Designing a nanobody against the toxin CcdB

The target is the bacterial toxin CcdB: MSQFTLYKNKDKSSAKTYPYFVNVQSDLLDNLNTRLVIPLTPIDLLDKKAPSHLCPTIHIDEGDFVMLTQQMTSVPVKILTDPVNELSTFRNEIIAAIDFLVTGI

The starting nanobody, numbered sequentially along its chain: QVQLQESGGGLVQAGGSLRLSCAVSGISVSPANTYWYRQAPGKQRELVAIITIFGFTDYADSAKGRFTISRDNTKNTVYLQMDNLKPEDTAVYYCNALVLVDNYWGQGTQVTVSS

Folding the sequences together gives this model.
């Protein structure tokens, strides 16, 4: 449940395009019933756009992905049931992408 | 290149049903968060239904119990099933969706419900 935990997307209608999502919500807000998450898409599905400061590339044992920061959304905590990895090593890139989304810097 | 196209609108009698489609073209991926809006003449555009990237749905009060939003990954299409239609549902219906890194709007499809 902690920040930067990677979860498997169990929704069959979207999981082929968006197989994973990462929890980016601060652990200080663990009393909320929702979590703010960002989906990952396989880098192979990108249509010619290079990865960017806004959408960093994540290379992990599960494969090579792009984090689609502008698709950040809230989900109920009940769907956070299949943790598969931990992305703390990408903390600086993830936070920088969120900061860029919000501030443009 | 990437486009959203609505279809399935038309004229229907009150109590009838229509299914609207919002299809992604130009890329072979499913849309993420997808929204159906409608705008009647002289009114502001209003949100009707949402399906999130993870399959959660929500509806405006005017649509609850009558409308169902769904997604078909094999066709990269989001549907709005509209049952028990009423004259006040008459509007142009638009889809809006996130596709990978960008947000897109369709051109709209007219729904007209006659009494």
């Amino acid at each position: 449940m902690s920040q930067f935990t990677l979860y498997k997307n169990k929704d069959k209608s979207s999981a082929k395009t968006y197989p994973y999502f990462v929890n980016v919500q601060s652990d200080l807000l663990d009393n909320l019933n929702t979590r703010l998450v960002i989906p990952l898409t396989p880098i192979d599905l990108l249509d010619k756009k290079a990865p960017s400061h806004l959408c960093p590339t994540i290379h992990i044992d599960e494969g090579d992905f792009v984090m689609l920061t502008q698709q950040m959304t809230s989900v109920p905590v009940k769907i956070l049931t299949d943790p598969v990895n931990e992305l703390s090593t990408f903390r600086n890139e993830i936070i920088a992408a969120i900061d860029f989304l919000v501030t443009g810097i | 290149q990437v486009q959203l196209q609505e279809s399935g609108g038309g004229l229907v009698q009150a109590g009838g049903s229509l299914r609207l489609s919002c299809a992604v073209s130009g890329i072979s991926v499913s849309p993420a968060n997808t929204y159906w809006y409608r705008q009647a003449p002289g009114k502001q555009r209003e949100l009707v239904a949402i399906i999130t990237i993870f399959g959660f749905t929500d509806y405006a009060d005017s649509a609850k119990g009558r409308f169902t939003i769904s997604r078909d990954n094999t066709k990269n299409t989001v549907y709005l099933q509209m049952d028990n239609l009423k004259p006040e549902d008459t509007a142009v219906y638009y889809c809006n969706a996130l596709v990978l890194v960008d947000n897109y709007w369709g051109q709209g499809t007219q729904v007209t419900v006659s009494s």

All structures and outcomes here are computed predictions, and none has been measured.

Q: What does T52->N in the binder's CDR2 do?

A: It ranks higher than the start and becomes the running best. The start has no reliable docked position, whereas N52 hydrogen-bonds to target T73. The longer amide may reach a strand that threonine cannot.

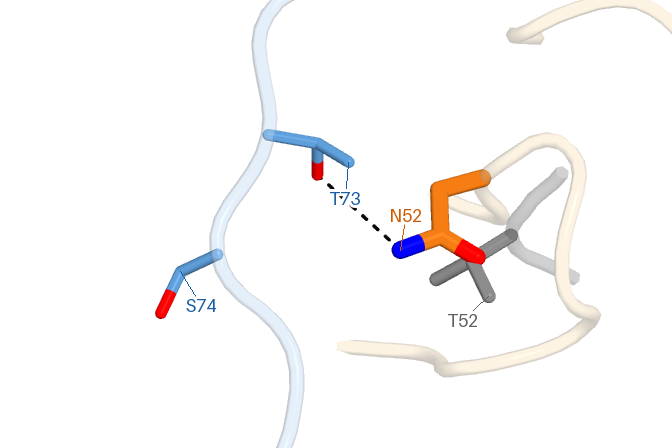
T52->N beside target T73 and S74, with the old side chain gray, the new one orange and target residues blue. The close-ups each come from a single predicted structure, whose polar contacts are dashed; the text goes by what most predictions agree on, which may be fewer bonds.

Q: What about P31->E and N33->Q in CDR1, with V99->Y and V101->I in CDR3?

A: This mutant ranks higher, and all four carry forward. E31 keeps proline's backbone bond to target Y18, trading packing on S14 and Y18 for packing and a hydrogen bond at T17. I101 adds contact with target K48 and A50, while Q33 and Y99 only graze the surface. Binder V29 leaves target L45, but N52 gains a bond to the target's S74 backbone. No single substitution can take the credit.

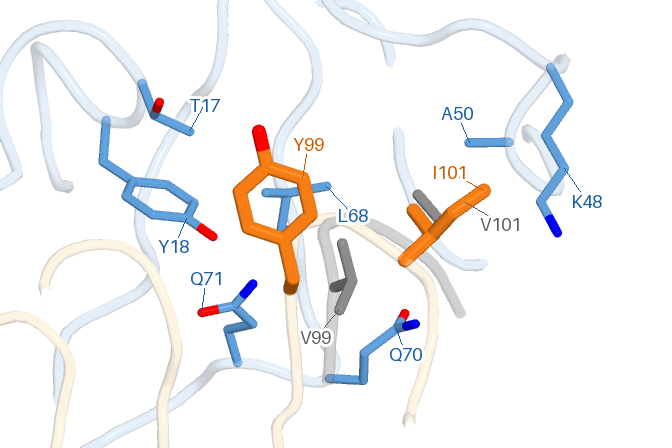
V101->I and V99->Y near target T17, Y18, K48, A50 and Q70.

Q: How does E31->H fare alone?

A: It ranks lower than the running best. Histidine keeps glutamate's contacts with target T17 and Y18 and adds a hydrogen bond to the backbone of S13, so the contacts do not explain the drop.

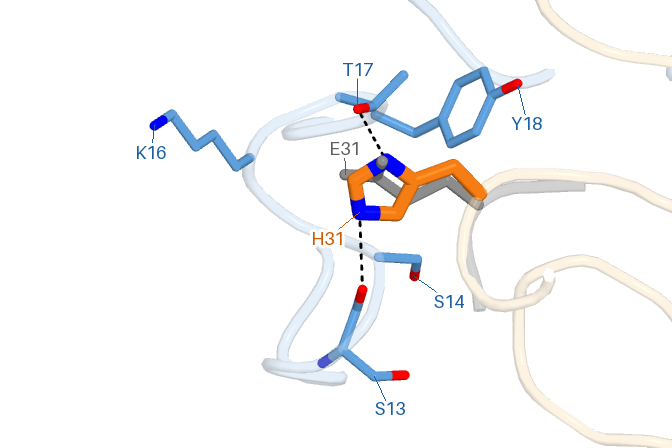
E31->H beside target S13, T17 and Y18.

Q: What follows from S30->G, E31->G, I53->L and I101->V?

A: The mutant ranks far lower, with no reliable placement. The glycines remove side chains that bonded to target S13 and T17, leucine reshapes the contact with target Y18 and P39, and valine shortens the reach toward K48 and A50. Any of these could contribute.

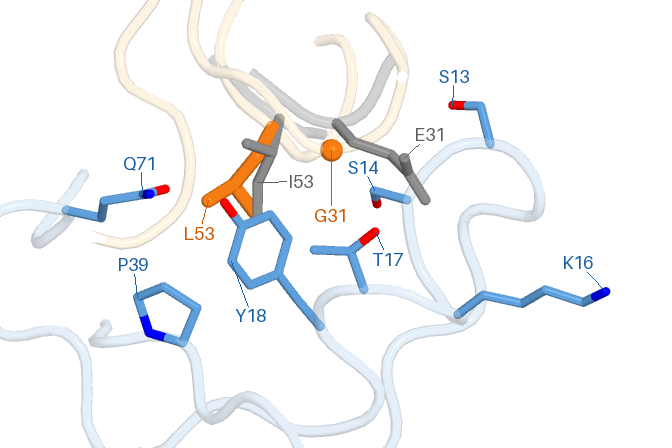
I53->L and E31->G near target S14, T17, Y18 and P39.

Q: And F56->Y with T57->A, both in CDR2?

A: The pair ranks higher and becomes the running best. Y56 rests on target P76 and I79 as phenylalanine did, though here it misses V75. Position 57 has no lasting contact before or after, leaving the gain unexplained.

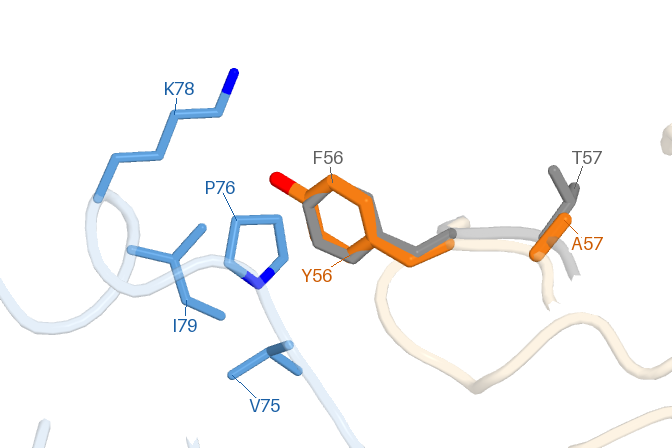
F56->Y and T57->A near target V75, P76 and I79.

Q: Where do S30->G, D58->E, I101->L and N103->Q lead?

A: To a higher rank, and this is the new running best. L101 adds target L46 to its contacts with K48 and A50. G30 gives up serine's bond to target S13, E58 brushes target S74, and Q103 stays clear. Elsewhere, binder F54 gains target V37, and the framework's R71 forms a salt bridge with target D11 and a hydrogen bond to S13. Broader packing and the charge pair plausibly help, though no substitution is isolated.

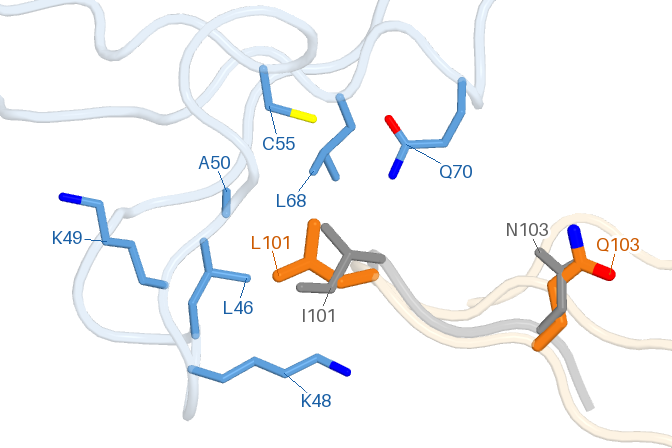
I101->L and N103->Q, with target L46, K48 and A50.

Q: What happens with E31->R, I53->T, L98->G and L101->S?

A: They rank far lower, and the binder finds no dependable position. Besides reversing the charge at 31, they shrink three greasy side chains: I53 on target Y18 and P39, L98 on Q70 and Q71, and L101 on L46, K48 and A50. Lost packing is a likely cause.

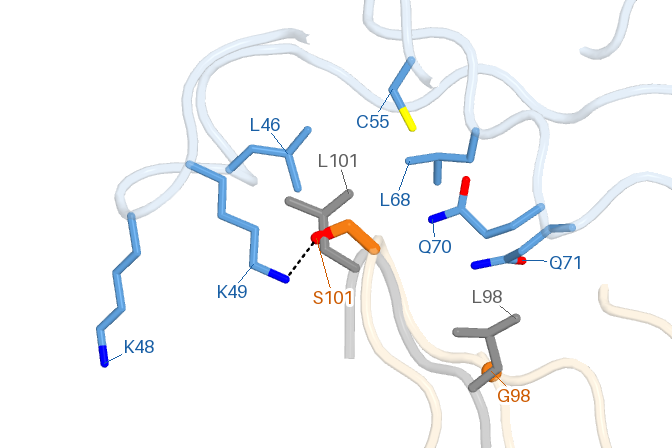
L101->S and L98->G near target L46, K48, Q70 and Q71.

Q: How do G30->T, Q33->S, Y56->M and Y99->W compare?

A: Their rank is far lower. T30 gains a bond to target S13, S33 loses its faint contacts, and W99 skims the surface as tyrosine did. M56 keeps target V75 and P76 but misses I79. Binder N52 and I53 also lose contacts, suggesting that CDR2 sits less snugly.

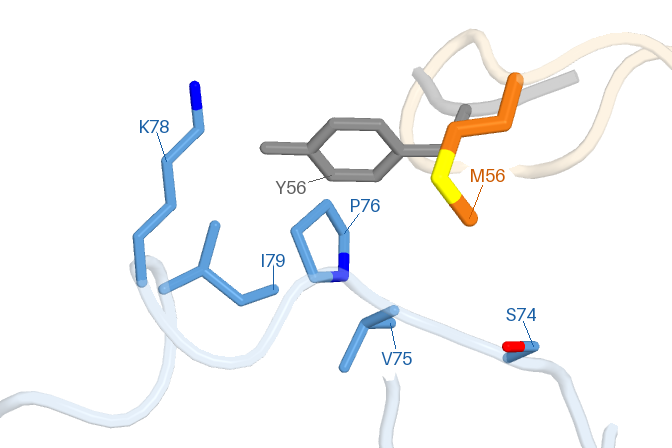
Y56->M beside target V75, P76 and I79.

Q: What of E31->Q, I53->E, G55->A and Y56->F?

A: This mutant ranks far lower. Q31 still bonds to target T17 but no longer packs there, A55 loses glycine's light touch on target D11, and F56 matches tyrosine's contacts. E53 loses target P39, while binder F54 loses target V37 and I79. A charge at 53 may disturb this nonpolar patch.

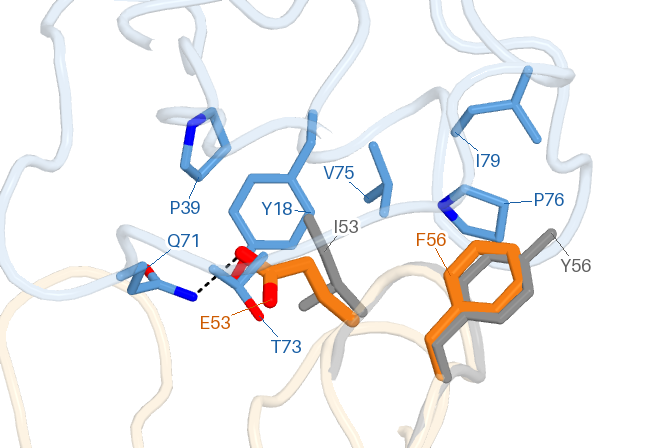
I53->E and Y56->F near target Y18, P39, V75, P76 and I79.

Q: Suppose we make S28->M, E31->K, Y56->K and Y99->M?

A: The result ranks far lower, with docking uncertain. Binder S28 and Y99 had only faint contacts, so suspicion falls more on the lysines, which replace the side chains lying against target T17 and against V75, P76 and I79.

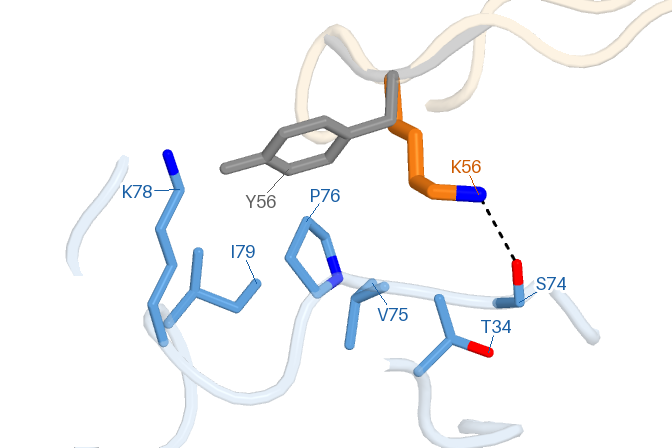
Y56->K near target V75, P76, K78 and I79.

Q: What comes of Y56->F, A57->T, E58->D and Y99->G?

A: A far lower rank, and no trustworthy placement. The first three restore residues that earlier docked designs carried, which casts suspicion on G99. Tyrosine only grazed target T17, Y18 and Q71, but glycine might loosen CDR3.

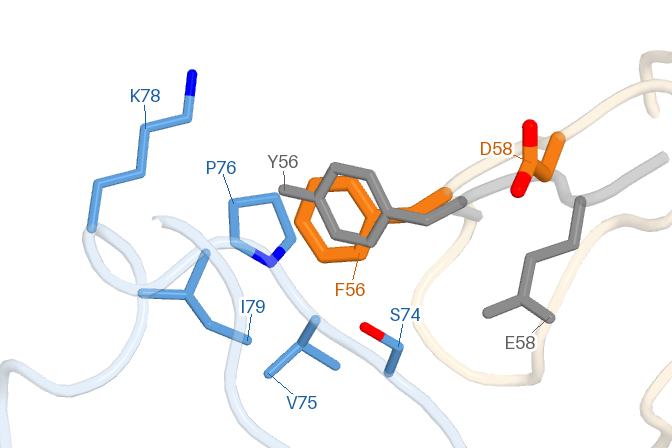
Y56->F and E58->D near target S74, V75, P76 and I79.

Q: And E31->G, E58->D, Y99->K and L101->I?

A: These rank far lower, without a settled position. Binder D58 and I101 have docked before, so losing the side chain that bonds to target T17, or adding a charge at 99, seems the likelier cause.

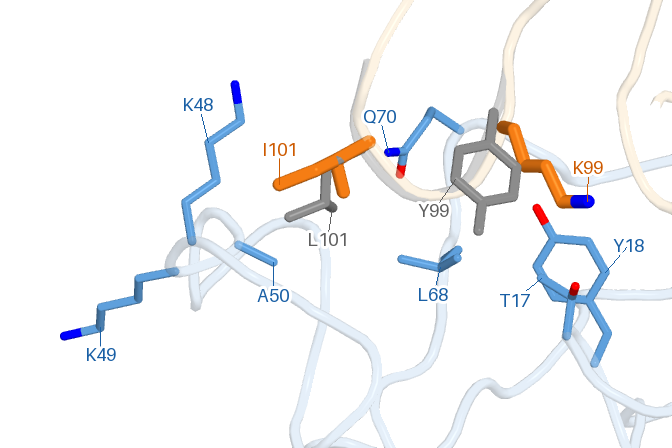
L101->I and Y99->K near target T17, Y18, K48 and A50.

Q: What do G30->R and I53->F do together?

A: The pair ranks lower. R30 packs against target S13, and F53 still covers target Y18 and P39 but loses the backbone bond to S14. Binder Q33 and L101 gain contacts, yet F54 leaves target V37 and T73, and the salt bridge from binder R71 to target D11 breaks. The extra bulk may displace its neighbours.

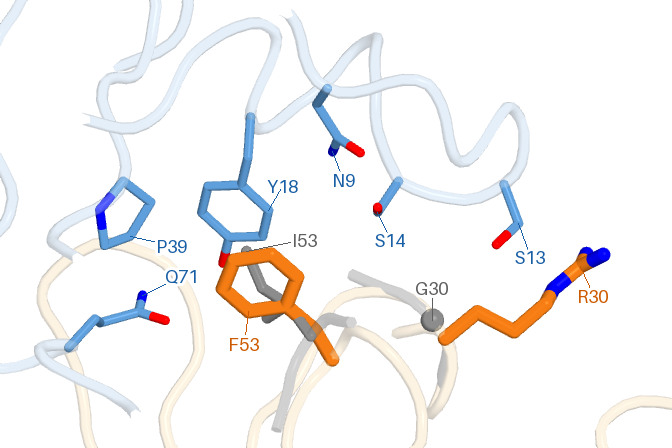
I53->F and G30->R near target S13, S14, Y18 and P39.

Q: How about G30->A, I53->F, Y99->P and L100->A?

A: The mutant ranks far lower and cannot be placed with confidence. L100 lay against target T17, Y18, T41 and L46, with backbone bonds to Y18 and Q71. Alanine would leave much of that space empty, and proline next door could distort the loop, though neither is tested alone.

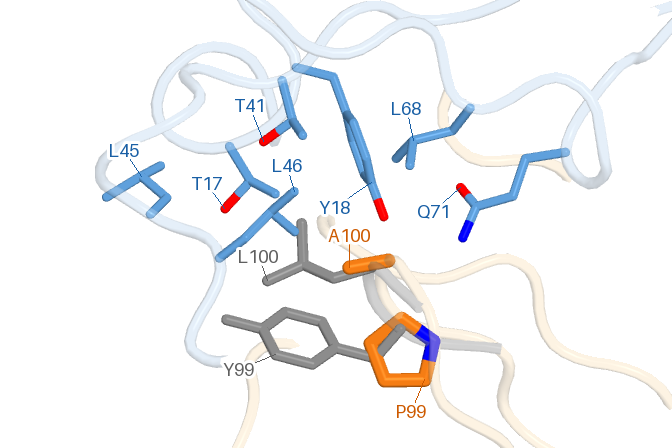
L100->A and Y99->P near target T17, Y18, T41, L46 and Q71.

Q: What does I53->N do by itself?

A: It ranks far lower. Asparagine keeps the contacts with target S14 and Y18 and adds a hydrogen bond to target Q71. However, it loses target P39, and binder F54 loses target I79. Nonpolar packing appears to matter more here than an extra polar bond.

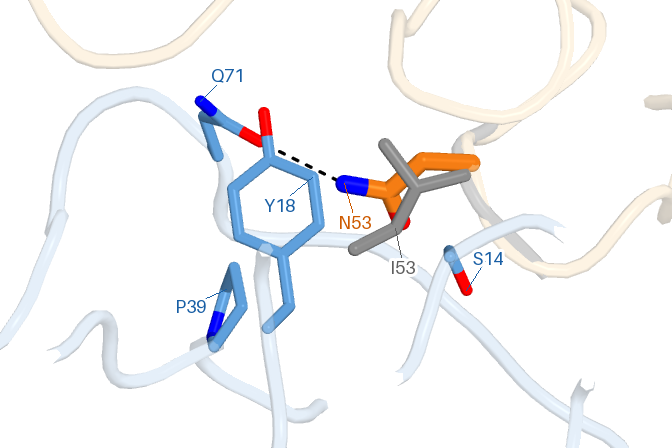
I53->N among target S14, Y18, P39 and Q71.

Q: What about F54->N with L100->W?

A: Together they rank far lower, leaving no reliable placement. Binder F54 spanned target N9, F21, V37, T73, V75 and I79, a largely nonpolar site that asparagine probably fills poorly. Tryptophan may also overfill leucine's space by target T41 and L46.

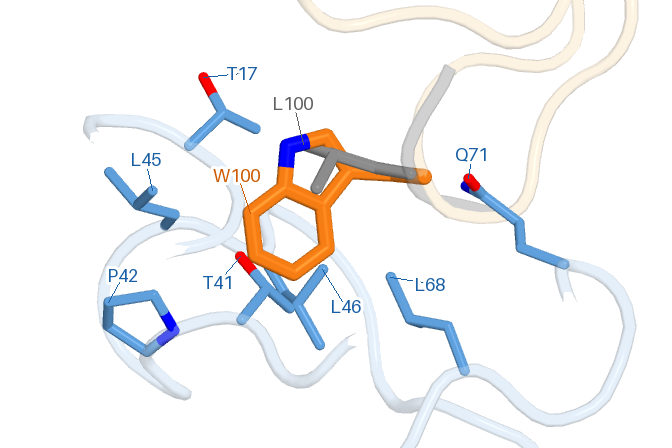
L100->W laid onto the earlier design's pose, near target T17, T41, L46 and Q71.

Q: And Y56->K on its own?

A: The rank is far lower. Lysine hydrogen-bonds to target S74 but gives up tyrosine's packing on target V75, P76 and I79. Binder I53, F54 and R71 each lose a contact too. This patch seems to prefer a ring to a flexible, charged chain.

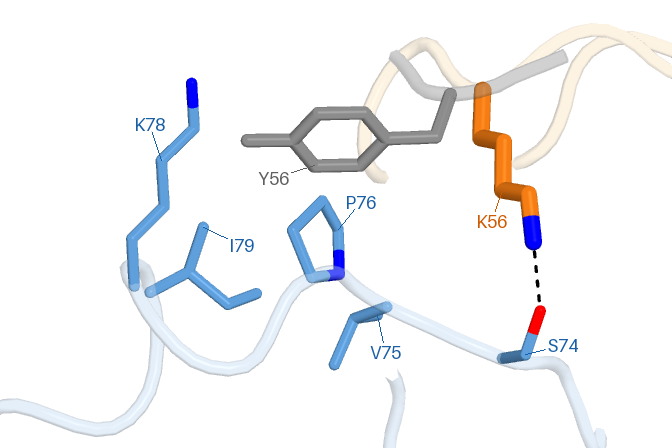
Y56->K beside target S74, V75, P76, K78 and I79.

The best design overall is the mutant that added S30->G, D58->E, I101->L and N103->Q. It ranks far higher than the start and has a confidently predicted interface.

Its sequence is: QVQLQESGGGLVQAGGSLRLSCAVSGISVGEAQTYWYRQAPGKQRELVAIINIFGYAEYADSAKGRFTISRDNTKNTVYLQMDNLKPEDTAVYYCNALYLLDQYWGQGTQVTVSS

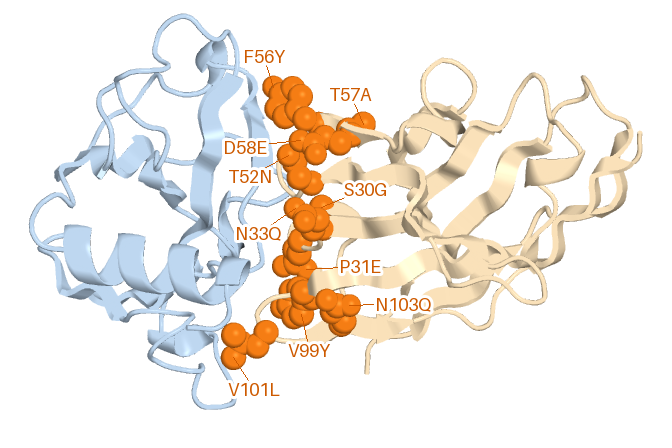
The final complex, with the target pale blue, the binder pale orange and side chains that differ from the start as orange spheres.

What does CcdB want from a binder? The predictions favor nonpolar packing from two loops. In CDR2, that means isoleucine at 53 on target Y18 and P39, phenylalanine at 54 against target F21, V37, V75 and I79, and an aromatic ring at 56 on target P76. In CDR3, leucines at 98, 100 and 101 cover the target's Q70, Q71, Y18, T41 and L46, although these and F54 were only changed in combination.

Polar contacts frame this core: binder N52 with target T73 and S74, binder E31 with target T17, and binder R71 with target D11. Binder D102 pairs with target K48 but also lies near the like-charged D47, and it was never varied.

The predictions argue against trading packing for a hydrogen bond, as asparagine at 53 and lysine at 56 do, and against histidine at 31. Less directly, they discourage shrinking the CDR3 leucines or adding bulk at 30 and 53.